User: What is the target, and where does the binder sit?

Model: It is a plasmid stabilization protein from Planctomycetota, possibly just one domain of it. The site covers a helical stretch from D30 to A45, the following loop with H46, I49 and A51, and strand residues H62 to T64. All structures and binding effects here are computed, not measured.

User: The target sequence is: MATVNRSARAQQDLEAILDYLDAQNPETVDRFALKFDQMCNLYAAHPHIGASAEAYATNLRHFTVWNYAIFYRPIPEGIEIIRIIHGARDLPNLFE

The starting design, a 73-residue minibinder, is: SKAERFRDLLEERLARKGTVTEADLRRAAEEAGVPPEEFLRLMKRSGLAPNDPEFLSFARAFAAIYDDDPFDR

This is the structural model for those sequences.
Amino acid sequence: MATVNRSARAQQDLEAILDYLDAQNPETVDRFALKFDQMCNLYAAHPHIGASAEAYATNLRHFTVWNYAIFYRPIPEGIEIIRIIHGARDLPNLFE
Amino acid sequence: SKAERFRDLLEERLARKGTVTEADLRRAAEEAGVPPEEFLRLMKRSGLAPNDPEFLSFARAFAAIYDDDPFDR
């Protein structure tokens, strides 16, 4: 069984996104959470399929859910989510 | 399900031709009801090829995302 772990900062990122979506329209929270979970499980089972993000950090890879970029690293049992970032944000400073 | 249909269509073409072209991918994705350009983009970014051992399982898992019916029959 493939594992999806989240770093402390990724957990904070996720909580902020869910809070934002809940304030806008609570029904989008469930739709985002389902898609997020589905995509995380896809990449946990295939950790090397995500697009390279090594321009930002060693062994970093990513995929997208809606307008959010999900950055992760492969681990032996699956993946660890490092950051979850809205696509319009300033990417160069987020991994310092 | 879209997942089984997409995987089966790709498997059939791989068995018959030894490979899957972009045209085959688009046709299979359209027939299975999954977005062909998104799957092609994922393959190109990753370097995933039809002969990789994970190809069919990844295609199935990708297509499962687009199954809208939680009570799949």

Binder F62, in helix 4, grazes target L42. Is the F62A mutant a predicted improvement or regression in binding?

Model: A regression. No reliable bound arrangement emerges. The ring may support the interface or the binder's own fold more than its light contact suggests.

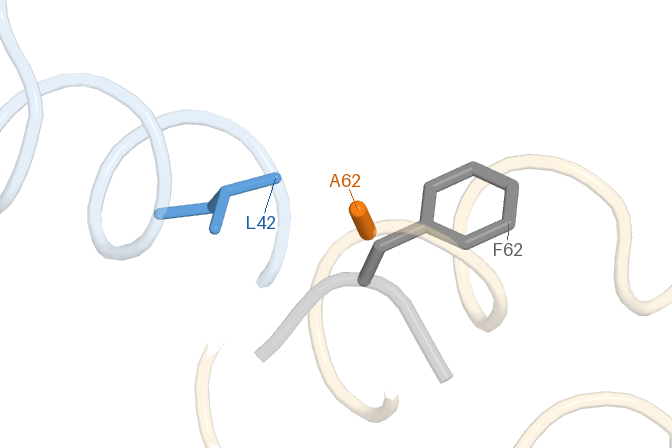
F62A near target L42, with the old side chain gray, the new one orange and target residues blue. In every panel, a dashed line is a polar contact in that particular model; some don't hold up in repeat predictions, and the text doesn't count them.

User: Suppose F62L were introduced at that same position. What would happen to predicted binding?

Model: It would probably weaken, and the placement is again uncertain. Leucine is still hydrophobic, so phenylalanine's size or flat shape seems to matter.

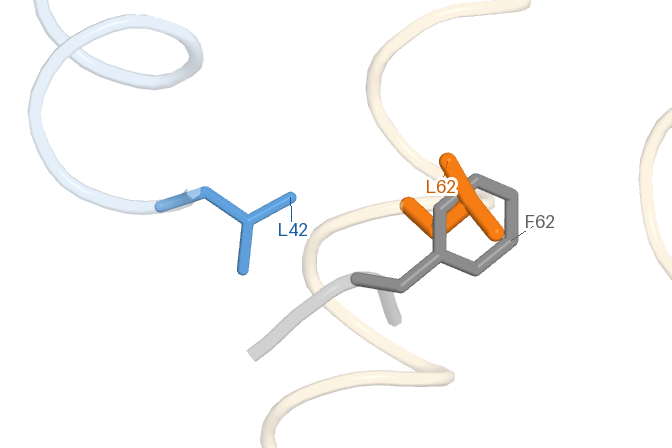
F62L near target L42.

User: The binder's own L42, in helix 3, brushes target Y43. Say we engineered L42A. Predicted gain, loss, or no real change?

Model: Loss. The mutant has no dependable docking position. Shortening the leucine may remove nonpolar bulk that supports the binding face.

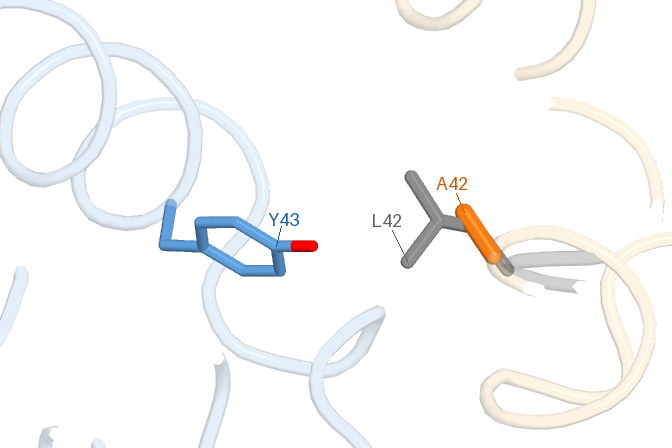
Binder L42A, overlaid on the earlier pose, near target Y43.

User: Binder E54, in helix 4, lightly touches target H46 and I49. Say whether E54Y hurts or helps predicted binding.

Model: It hurts, leaving the binding mode unresolved. A carboxylate may suit the neighboring histidine better than a bulky ring does.

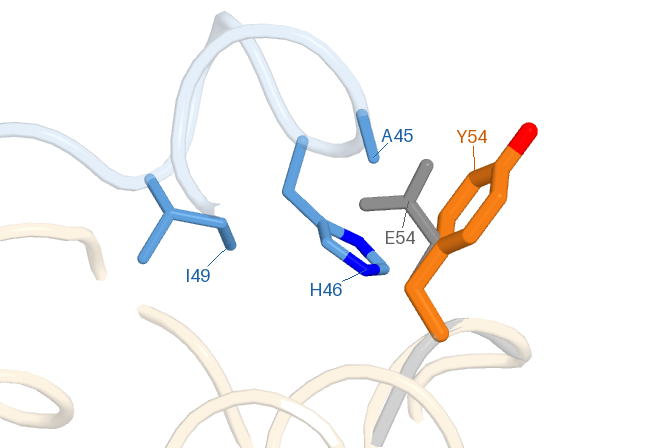
E54Y, overlaid on the earlier pose, near target A45, H46 and I49.

User: Binder F58, in helix 4, rests against target L42, H46 and I49. Is F58Y a modelled improvement or regression?

Model: A regression, with no trustworthy placement. The added hydroxyl may be awkward to bury in this largely nonpolar patch.

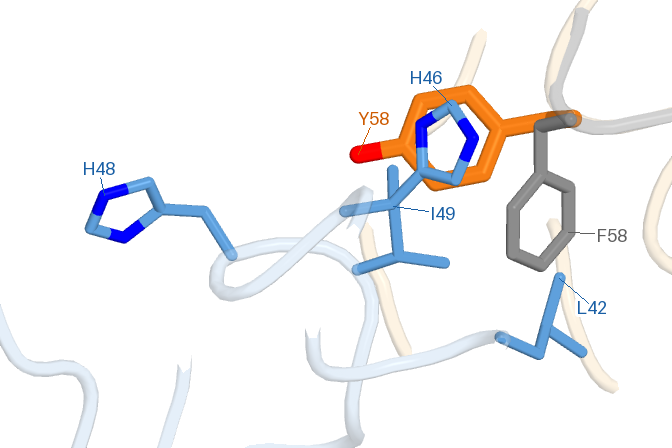
F58Y, overlaid on the earlier pose, near target L42, H46, H48 and I49.

User: Binder I65, also in helix 4, leans on target Q38. Suppose I65H were introduced. What is expected of binding?

Model: It would probably weaken. The binder finds no clear seat, perhaps because a flat, polar ring cannot reproduce isoleucine's branched, nonpolar shape.

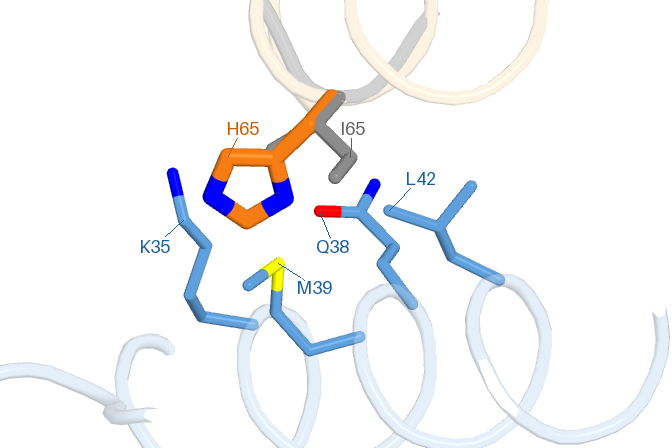
I65H, overlaid on the earlier pose, near target K35, Q38, M39 and L42.

User: Binder R45, in helix 3, lies against target A51. Say we engineered R45A. Gain, loss, or no real change in computed binding?

Model: Gain, making this mutant the best design so far. Alanine only skims target A51, so the benefit probably comes from shedding arginine's length or positive charge.

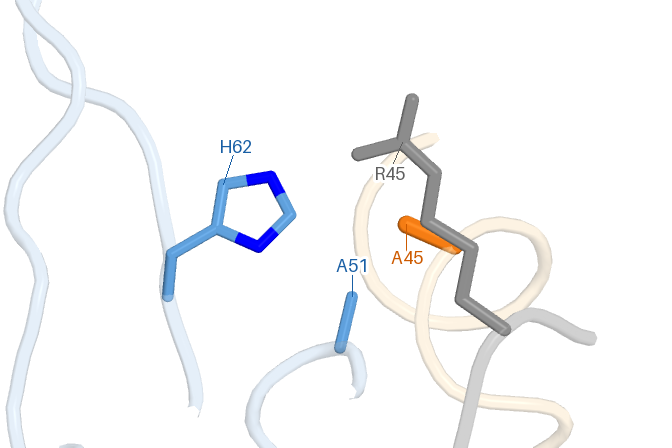
R45A near target A51 and H62.

User: With R45A carried forward, return to binder I65, against target Q38. Say whether I65A hurts or helps predicted binding.

Model: It hurts badly, and no convincing complex forms. A lone methyl group likely leaves empty the space that isoleucine fills along the target helix.

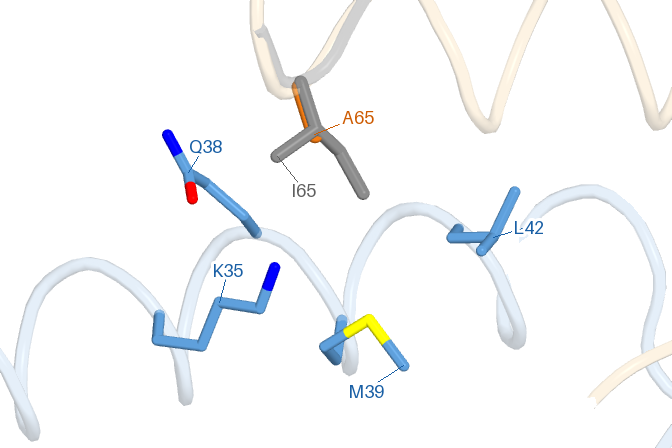
I65A, overlaid on the earlier pose, near target K35, Q38, M39 and L42.

User: Binder Y66, in helix 4, hydrogen-bonds to target K35. Is Y66W a predicted improvement or regression over the best design so far?

Model: A regression. Tryptophan makes only glancing contact with K35, and the hydrogen bond is gone. It has no hydroxyl to accept a bond from lysine, which plausibly explains the drop.

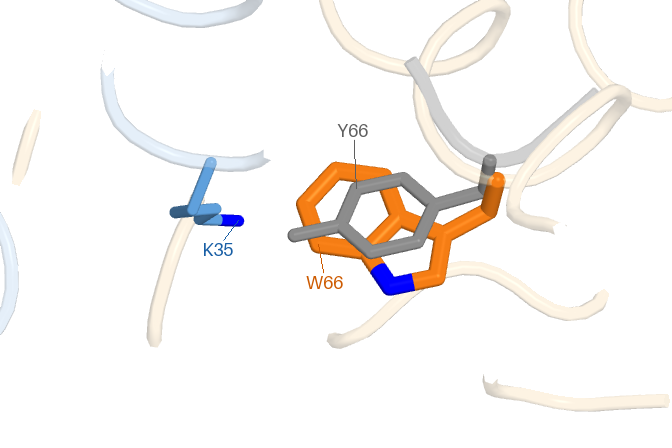
Y66W near target K35.

User: Binder D69 sits in a loop, with no lasting target contact. Suppose D69A were introduced. What would happen to modelled binding?

Model: It would probably weaken, and the docking becomes uncertain. Direct contacts do not explain this, though aspartate might help shape the binder's loop.

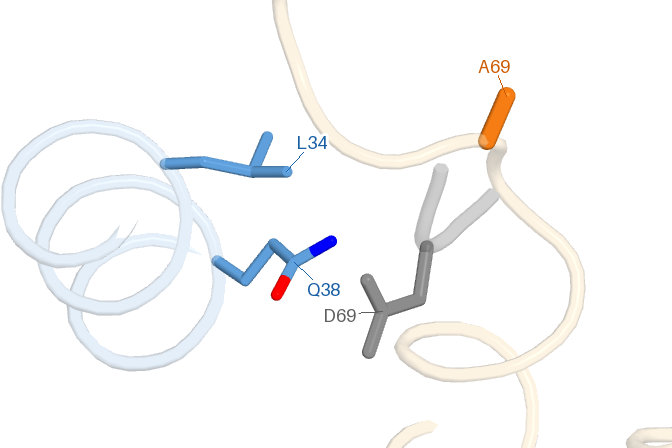
D69A, overlaid on the earlier pose, near target L34 and Q38.

User: Binder F58 still meets target L42, H46 and I49. Say we engineered F58W. Predicted gain, loss, or no real change?

Model: A large loss, with no credible bound position. Tryptophan's double ring is probably too big for a space that suits phenylalanine.

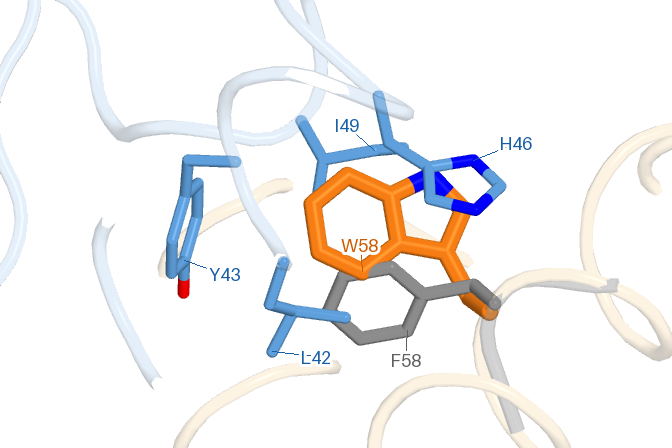
F58W, overlaid on the earlier pose, near target L42, Y43, H46 and I49.

User: Binder E38, in helix 3, forms a salt bridge with target K35. Say whether E38D hurts or helps expected binding.

Model: It hurts, and the binder's position is left in doubt. Aspartate keeps the charge but is one carbon shorter, so it may struggle to reach the lysine.

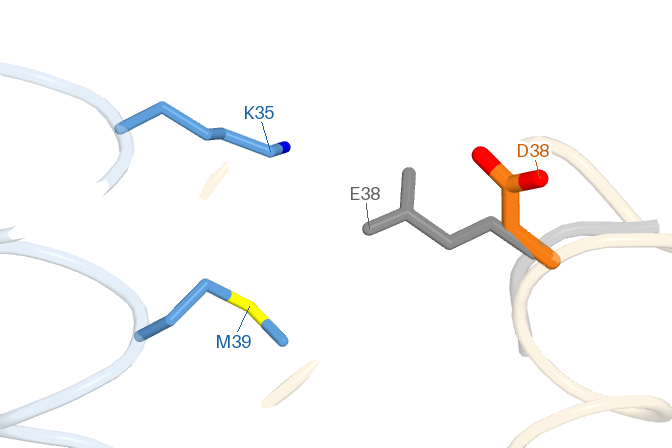
E38D near target K35 and M39.

User: Binder A61, in helix 4, just brushes target L42 and H46. Is A61D a computed improvement or regression?

Model: A large improvement, and this mutant becomes the best design so far. Aspartate nestles against target H46 and hydrogen-bonds to it, while binder F62 now presses on target L42. The new bond likely anchors helix 4 and helps seat its nonpolar residues.

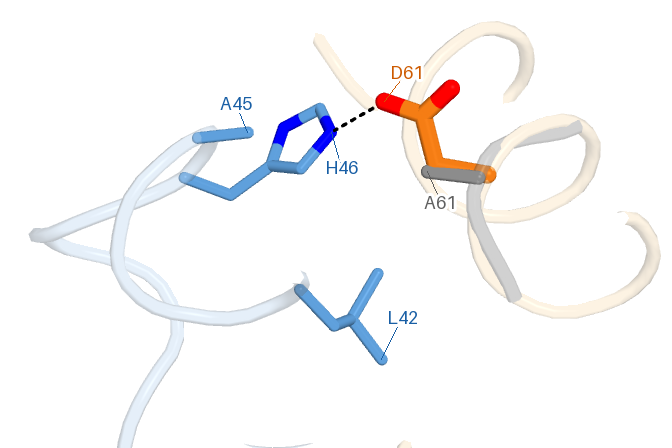
A61D near target L42, A45 and H46.

User: The design now carries R45A and A61D, with binder I65 still against target Q38. Suppose I65L were introduced. What would happen to predicted binding?

Model: It would probably weaken sharply. The binder shifts, putting the leucine against target H48 and I49. Binder E38 loses its salt bridge to target K35, binder E54 leaves target I49, and binder F62 leaves target L42. Since histidine and alanine also fare worse, isoleucine's particular shape seems to hold the helix in place.

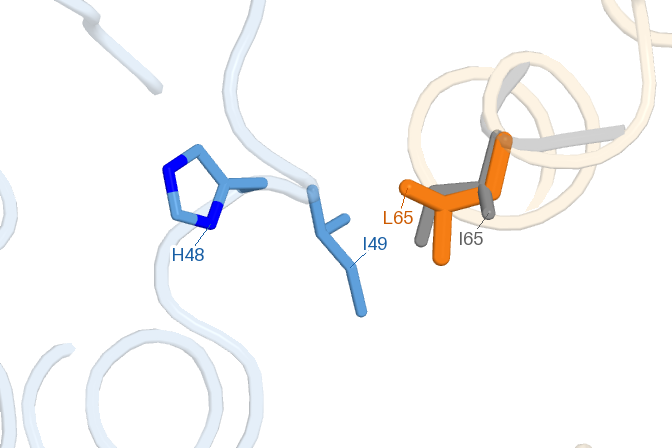
I65L near target H48 and I49, with the old binder overlaid on the new pose.

User: In the best design so far, binder F58 contacts target L42, Y43, H46 and I49. Say we engineered F58Y into this version. Predicted gain, loss, or no real change?

Model: Loss. Tyrosine keeps those contacts and adds a hydrogen bond to target Y43, so the contacts alone do not explain it. The bond may not repay the cost of burying a hydroxyl, which would fit the earlier F58Y result.

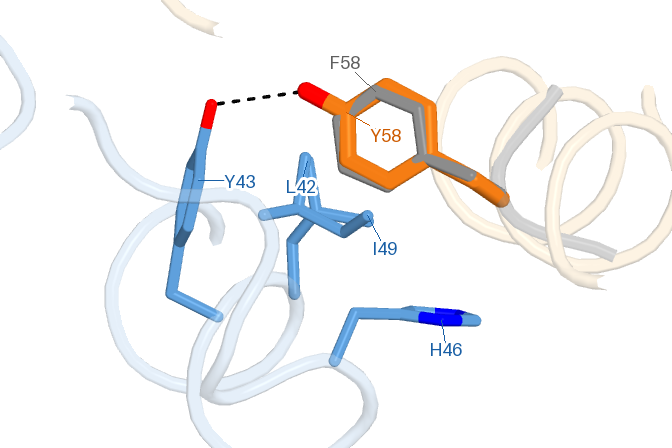
F58Y near target L42, Y43, H46 and I49.

User: Binder A45 has only a faint contact with target A51. Say whether A45E hurts or helps modelled binding.

Model: It helps, so the substitution is kept. Glutamate reaches the target strand, lying against F63 and T64 and hydrogen-bonding to T64, including its backbone. Both alanine and glutamate improve on arginine, suggesting that positive charge is unwelcome here and a hydrogen-bond acceptor is useful.

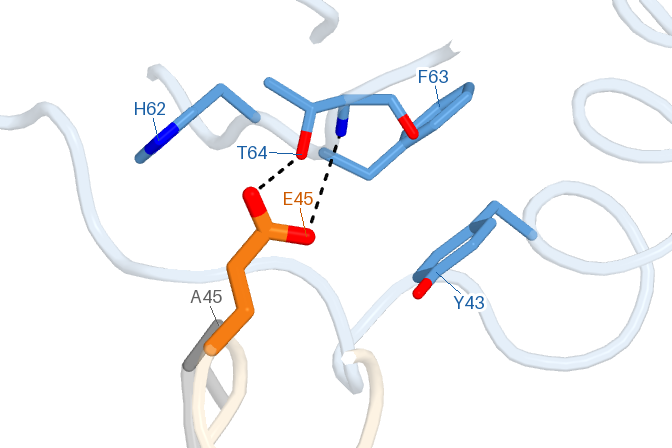
A45E near target Y43, H62, F63 and T64.

User: Which design is best overall?

Model: The one carrying R45E and A61D relative to the start. It is predicted to bind far better, with a confidently modelled interface.

Its sequence is: SKAERFRDLLEERLARKGTVTEADLRRAAEEAGVPPEEFLRLMKESGLAPNDPEFLSFARDFAAIYDDDPFDR

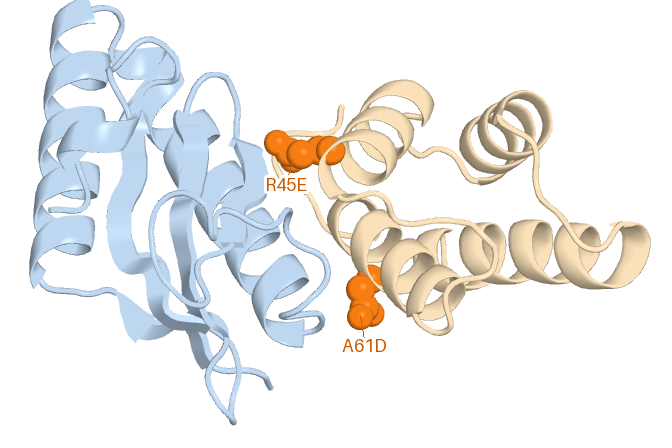
The final complex, with the target pale blue, the binder pale orange and the side chains changed from the start as orange spheres.

User: What does this target want from a binder?

Model: The predictions favor a closely fitted nonpolar center. That means phenylalanine at binder 58 against target L42, Y43, H46 and I49, phenylalanine at 62 against target L42, and isoleucine at 65 against target Q38. The binder's L42 is also worth keeping, and ends up against target M39.

Around that center, they favor hydrogen-bond acceptors: binder D61 and E54 for target H46, binder E45 for target T64, and binder Y66 for target K35. Glutamate is preferred over aspartate at binder 38, although its salt bridge is not among the final contacts, and aspartate over alanine at 69.

Other final contacts go untested by substitution. Binder R41 bonds to target T64, binder S46 meets target I49, and binder P70 and F71 cover target L34, with F71 also reaching D30 and R31.

The predictions argue against arginine at binder 45, larger rings at 58, smaller side chains at 42 and 62, tyrosine at 54 and tryptophan at 66. Even conservative swaps such as I65L and F58Y lower expected binding, so fit appears to matter more than chemical resemblance.